Scientist: How does a small helical binder hold on to a surface crowded with lysines and arginines, with hydrophobic side chains scattered among them? That is the problem posed by this site on small ribosomal subunit protein uS15.

The target sequence: MSEVRTENEEIIESLGYHSRDTGSSGVQIAILTSQILKLTEHMKANHKDFRTKRSLHIMVSKRQKHLKYLKRTAPEKYREVIKKLKLRK

The starting binder: SEEEEAEEIKEEIIETLEKIEELDDLENLKESAEIALIMLEDASADAIFELRGLYEELEEALKGIDEESIDEMEDIAKEILEVLVEDD

A model of the two together, with the target as the first chain:
Amino acid sequence: MSEVRTENEEIIESLGYHSRDTGSSGVQIAILTSQILKLTEHMKANHKDFRTKRSLHIMVSKRQKHLKYLKRTAPEKYREVIKKLKLRK
Amino acid sequence: SEEEEAEEIKEEIIETLEKIEELDDLENLKESAEIALIMLEDASADAIFELRGLYEELEEALKGIDEESIDEMEDIAKEILEVLVEDD
Repeated sequence: MSEVRTENEEIIESLGYHSRDTGSSGVQIAILTSQILKLTEHMKANHKDFRTKRSLHIMVSKRQKHLKYLKRTAPEKYREVIKKLKLRK
Repeated sequence: SEEEEAEEIKEEIIETLEKIEELDDLENLKESAEIALIMLEDASADAIFELRGLYEELEEALKGIDEESIDEMEDIAKEILEVLVEDD
């Protein structure tokens, strides 16, 4: 049962077939979301791990830049990503 | 004392971040709040005092629930994380 793909992997596949850079940004947002979740759980167990703290900040900032880019350049894709990843209402 | 004052401010920040975690459907913001709460546990008094202004901005933005106030809250949360990361 551990071999079922995660929701993020399915979302990444569905996002990767849209035009131009918007597909790349949507995929990056989904990848970063998965990575942030993993590192946040690690930090709960090791809250003094400074490498994890810096990595989380970088990933959150990078995801936010991708979201702002997508909102500006492809509003429909932006709404799709937000809805699928539940990043906003 | 400065230490007592910092602890009072820290408790206010914690309350606001916990309100954010109770929100529905704002997973990006809730995620940043969770990260901040974890980092805040070991924050120095200097970092806590620096966060006071950002935290007050976050509380003000929390009164709105439109797309612009959500964008502001996410920006503020990123700045909070930056302060906490640099505290080490």

Colleague: Acids can pair with those charges and nonpolar groups can cover the rest, provided the geometry fits. Every structure and outcome here is computed, and none has been checked by experiment. Each mutant is compared with the template, the best design so far. Swaps are always in the binder, and I'll mark the target's residues as such.

Scientist: Take I65->Y. I65 is in a loop, with no steady target contact.

Colleague: Predicted binding is essentially unchanged, so the template stays. Y65 finds no partner either, and backbone hydrogen bonds from D25 and E27 disappear without evident cost.

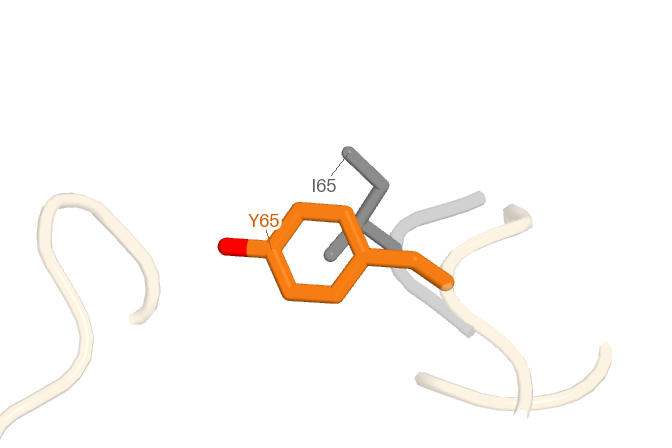
I65->Y, with no target residue near enough to draw; close-ups show old side chains in gray, new ones in orange and target residues in blue. In every panel, a dashed line is a polar contact in that particular model; the text counts only contacts that most of the models share.

Scientist: What about E31->K with E34->I, in helix 2? E31 touches target I36 and pairs with target R63. E34 lies against target T40 and forms a salt bridge with target K44, though it is near target E41.

Colleague: This mutant is a poorer predicted binder, with no reliable placement on the target. Losing the salt bridges and bringing lysine toward an arginine could both hurt, but the swaps can't be separated.

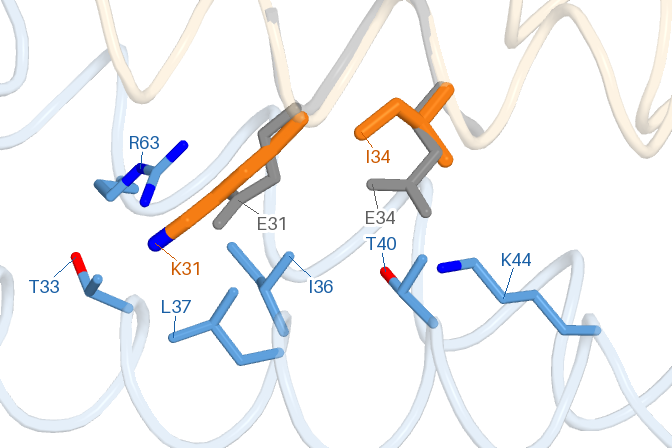
E31->K and E34->I overlaid on the template's pose, near target I36, T40, K44 and R63.

Scientist: And I38->T with K78->R? I38, in helix 2, rests on target M43 and K44, and K78, in helix 4, on target S61.

Colleague: It is neither a better nor a poorer predicted binder, and isn't kept. T38 retains target M43 but loses K44, while R78 still meets target S61. These similar replacements seem to preserve enough packing.

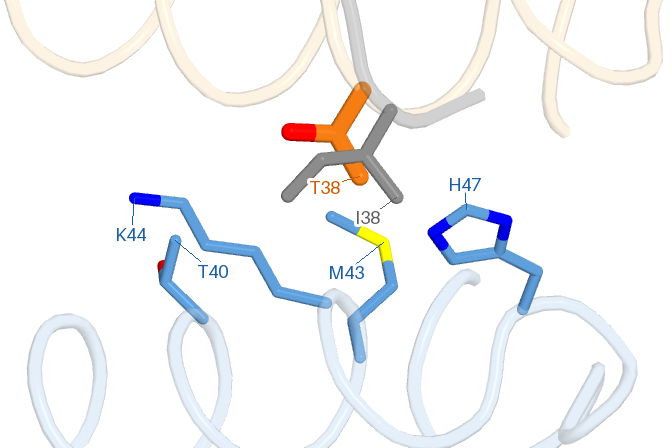
I38->T beside target T40, M43, K44 and H47.

Scientist: Then M39->R and D42->Y, in helix 2. M39 lies against target M43 and K53, and D42 hydrogen-bonds to target H47.

Colleague: That makes a poorer predicted binder, without a dependable pose. Arginine may be repelled by target K53, or tyrosine may be too bulky to replace the aspartate.

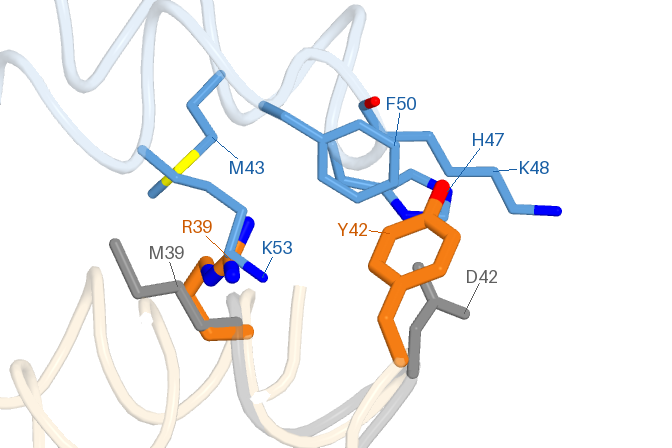
M39->R and D42->Y overlaid on the template's pose, near target M43, H47, K48 and K53.

Scientist: How about I38->V alone, at the position touching target M43 and K44?

Colleague: It is a comparable predicted binder, so the template stands. V38 touches target M43 and H47. Like threonine, valine keeps the methionine contact, which suggests a smaller branched side chain is enough.

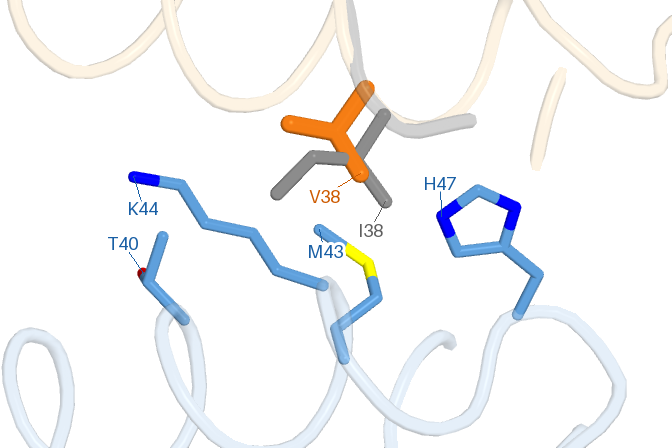
I38->V among target T40, M43, K44 and H47.

Scientist: Now E34->D with I65->L. E34 has its contacts with target T40 and K44, while I65 has none that persist.

Colleague: The prediction stays about level, and neither swap is kept. D34 gives up target T40 but holds the salt bridge to K44, so a shorter acid apparently serves. L65 gains a backbone hydrogen bond to target K89, and D88 leaves target F50.

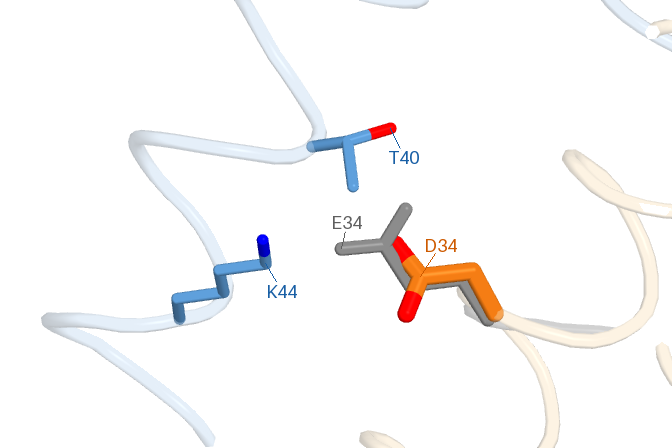
E34->D next to target T40 and K44.

Scientist: What happens with E67->R and E74->R, in helix 4? These glutamates form salt bridges with target K71 and R88, respectively.

Colleague: The mutant is a poorer predicted binder, and its position on the target is uncertain. Reversing both charges probably turns attraction into repulsion, though I can't say which reversal matters more.

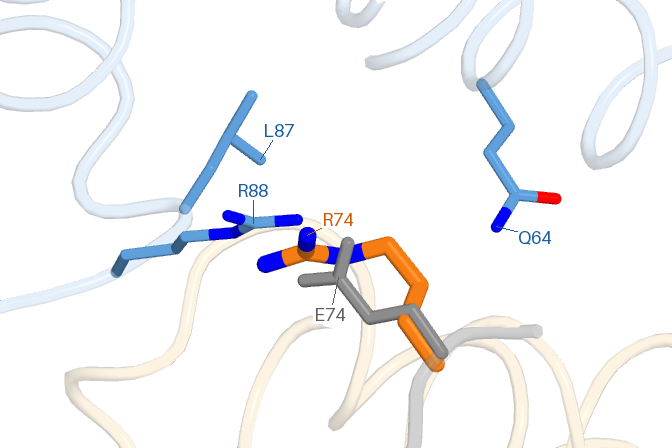
E74->R overlaid on the template's pose, near target Q64, L87 and R88.

Scientist: Consider N28->V with L81->I. N28, in helix 2, hydrogen-bonds to target R63 and meets target L87 through packing and a backbone hydrogen bond. L81, in helix 4, touches target V60.

Colleague: This is a better predicted binder, and it becomes the template. V28 nestles against target R63 and L87, I81 shifts to target H57, and D42 gains target K48. Backbone hydrogen bonds from D25 and E27 go, as does I70's contact with target R88. Valine may suit the leucine and the arginine's hydrocarbon stem, but either swap could supply the gain.

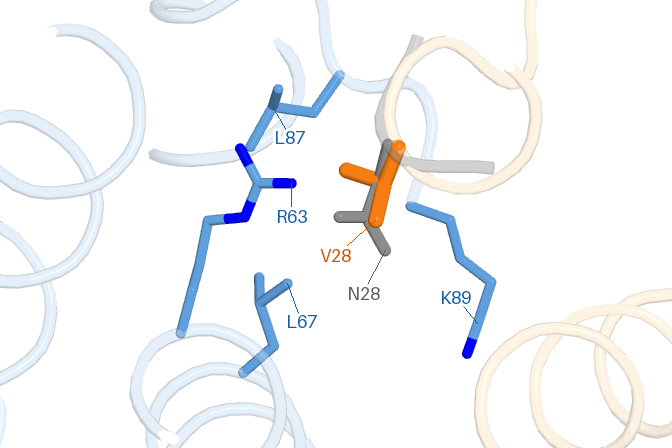
N28->V beside target R63, L67, L87 and K89.

Scientist: On that template, E41->Y with E67->D? Binder E41, in helix 2, only grazes target H47, and E67 now just brushes target K71 and R79.

Colleague: It is a much poorer predicted binder, with no trustworthy pose. Such faint contacts don't explain so large a loss.

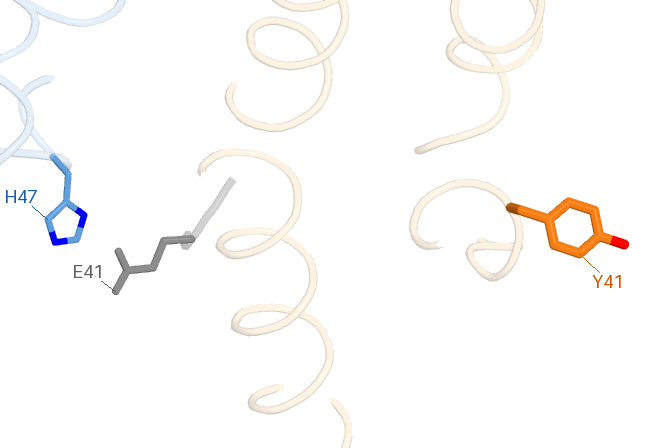
E41->Y overlaid on the template's pose, near target H47.

Scientist: And E31->Q by itself? E31 still touches target I36 and forms a salt bridge with target R63.

Colleague: That gives a far better predicted binder, and the new template. Q31 keeps target I36 and now hydrogen-bonds to target R63. Elsewhere, I70 packs against target R88 and E74 pairs with it. A neutral amide may be cheaper to bury beside isoleucine than a charge, while still satisfying the arginine.

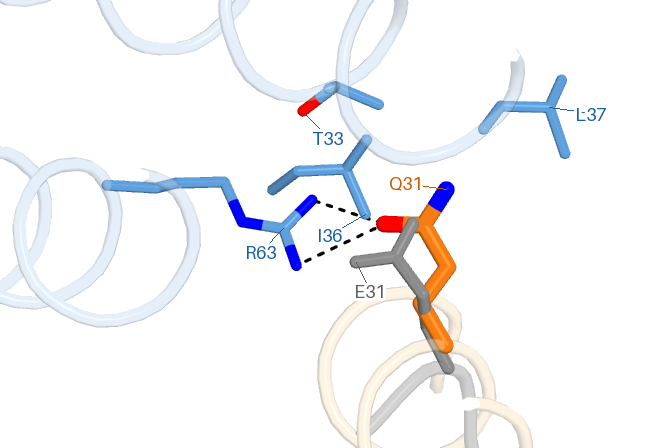
E31->Q among target T33, I36, L37 and R63.

Scientist: What of I35->F? I35, in helix 2, sits against target L56.

Colleague: The result is a far poorer predicted binder that has no convincing placement. Both side chains are hydrophobic, so shape is the likely problem: the ring may not fit where isoleucine does.

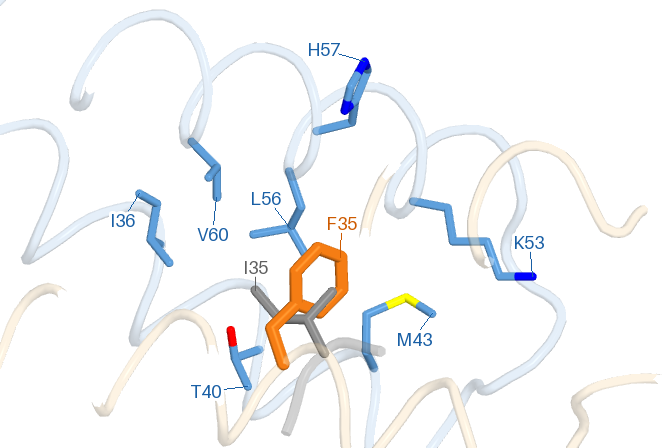
I35->F with nearby target I36, M43, L56 and V60.

Scientist: Next is D25->G. D25 is a loop residue leaning on target K89.

Colleague: It is an equivalent predicted binder, and isn't adopted. G25 only skims target L87, R88 and K89, while E27 picks up target K86. The aspartate side chain seems dispensable.

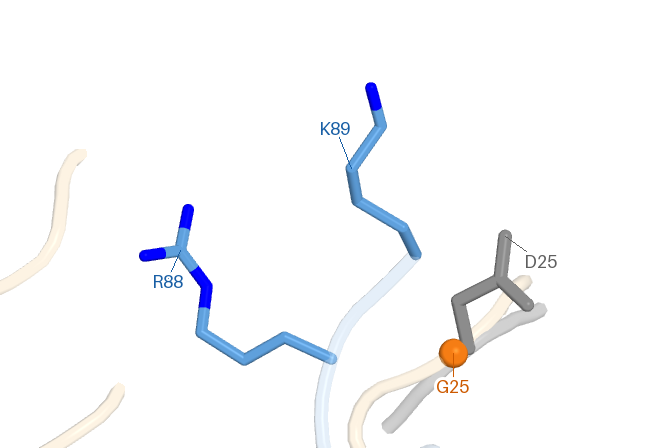
D25->G near target R88 and K89.

Scientist: How does M39->L fare, where methionine touches target M43 and K53?

Colleague: It is a poorer predicted binder. L39 keeps both partners, but I35 loses target L56. Perhaps branched leucine nudges the helix where flexible methionine can adapt.

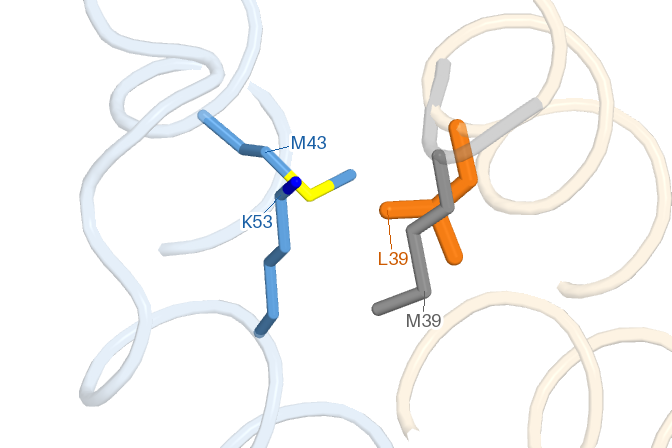
M39->L against target M43 and K53.

Scientist: Suppose E67->R comes with I81->H. E67 now forms salt bridges with target K71 and R88, and I81 rests on target H57.

Colleague: This mutant is a much poorer predicted binder, lacking a reliable pose. Both mutants with R67 lose ground, which fits charge repulsion, but neither isolates it. The polar histidine could also spoil the packing at 81.

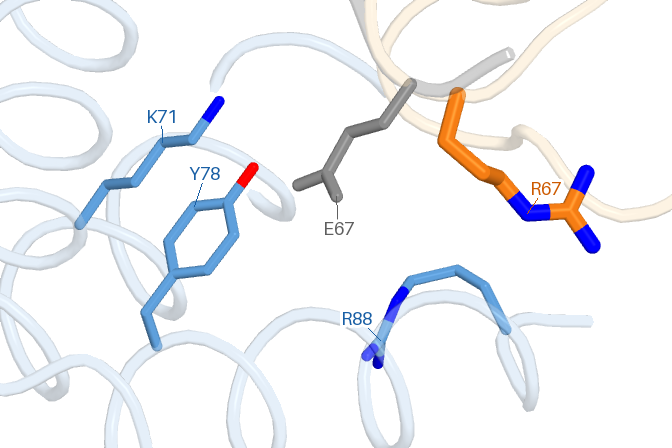
E67->R near target K71, Y78 and R88.

Scientist: And D25->R with E34->S? D25 leans on target K89, and E34 still engages target T40 and K44.

Colleague: Together they make a poorer predicted binder. R25 hardly reaches target K89, S34 has no lasting partner, and K78 loses target V60. Since aspartate was tolerated at 34, the missing salt bridge is a plausible cause, though arginine beside the target's basic tail may contribute.

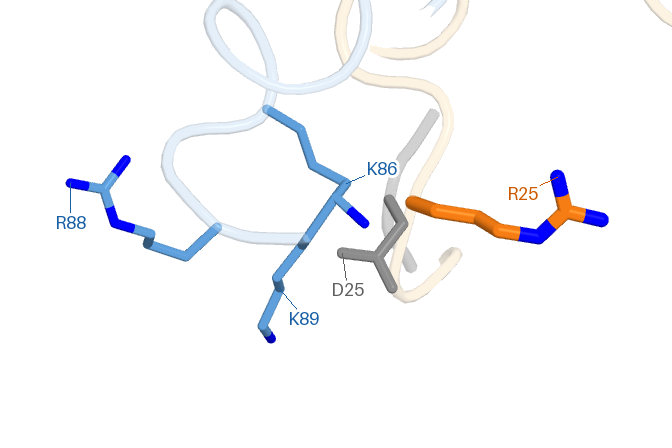
D25->R near target K86, R88 and K89.

Scientist: What about L26->S with E41->K? L26, in a loop, scarcely touches target L87 and R88, and binder E41 grazes target H47.

Colleague: It is a better predicted binder and takes over as the template. S26 remains marginal, and K41 has no steady partner. I35 gains target M43 and E74 gains a backbone hydrogen bond to target Q64, while D25 and K78 lose some packing. The swapped residues' own contacts don't explain the gain, so it may be indirect.

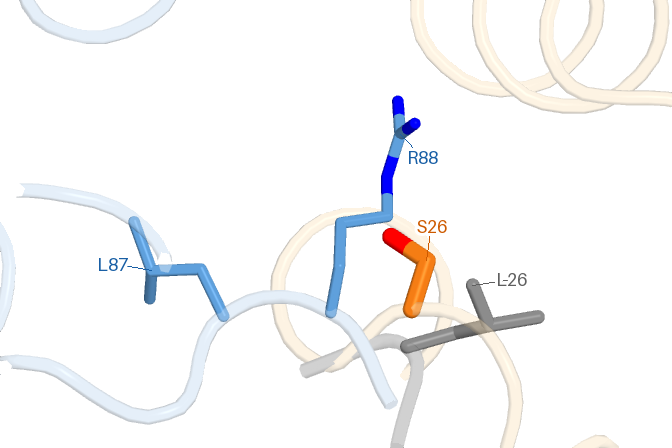
L26->S beside target L87 and R88.

Scientist: Then E50->Q, in helix 3, where E50 has no stable contact with the target?

Colleague: It is a similar predicted binder, so the template remains. Q50 makes no steady contact either, which probably explains why removing this charge matters little.

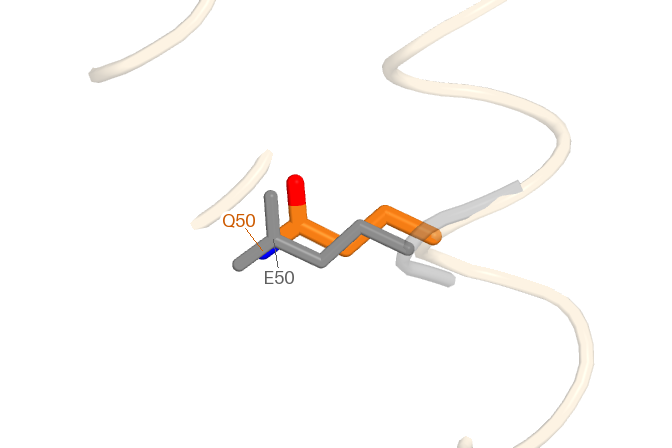
E50->Q, with no target residue close enough to draw.

Scientist: Which design comes out best overall?

Colleague: The template carrying L26->S, N28->V, E31->Q, E41->K and L81->I. It is a far better predicted binder than the start, and its interface is modelled with confidence.

Its sequence: SEEEEAEEIKEEIIETLEKIEELDDSEVLKQSAEIALIMLKDASADAIFELRGLYEELEEALKGIDEESIDEMEDIAKEIIEVLVEDD

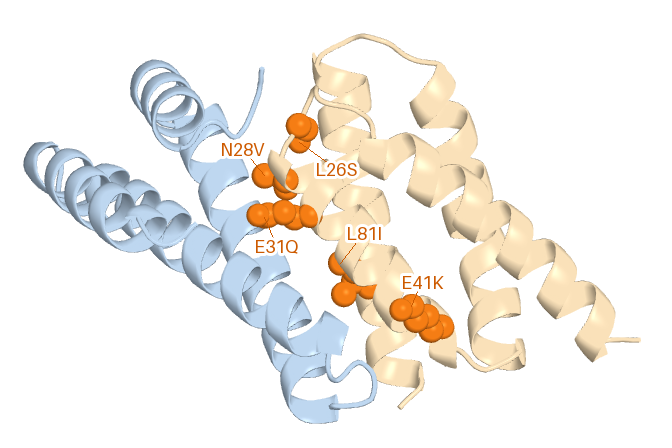
The final complex, with the target pale blue, the binder pale orange and the side chains that differ from the start as orange spheres.

Scientist: So what does this target want from a binder?

Colleague: The predictions favor helices 2 and 4 carrying the interface, with closely fitted nonpolar groups flanked by acids. In helix 2, that means isoleucine at 35 against target M43 and L56, methionine at 39, and a modest branched residue at 38. The clearest single gain is neutral glutamine at 31, facing target R63. Valine at 28 and isoleucine at 81 are favored as a pair, as are serine at 26 and lysine at 41.

They also favor keeping an acid at 34 for target K44, D42 by target H47, and the helix 4 acids at 67, 71, 74 and 75 facing target K68, K71 and R88, although 71 and 75 were never varied. Avoid phenylalanine at 35 and leucine at 39. Be wary, too, of positive charges aimed at the target's lysines and arginines, though that evidence comes only from paired swaps.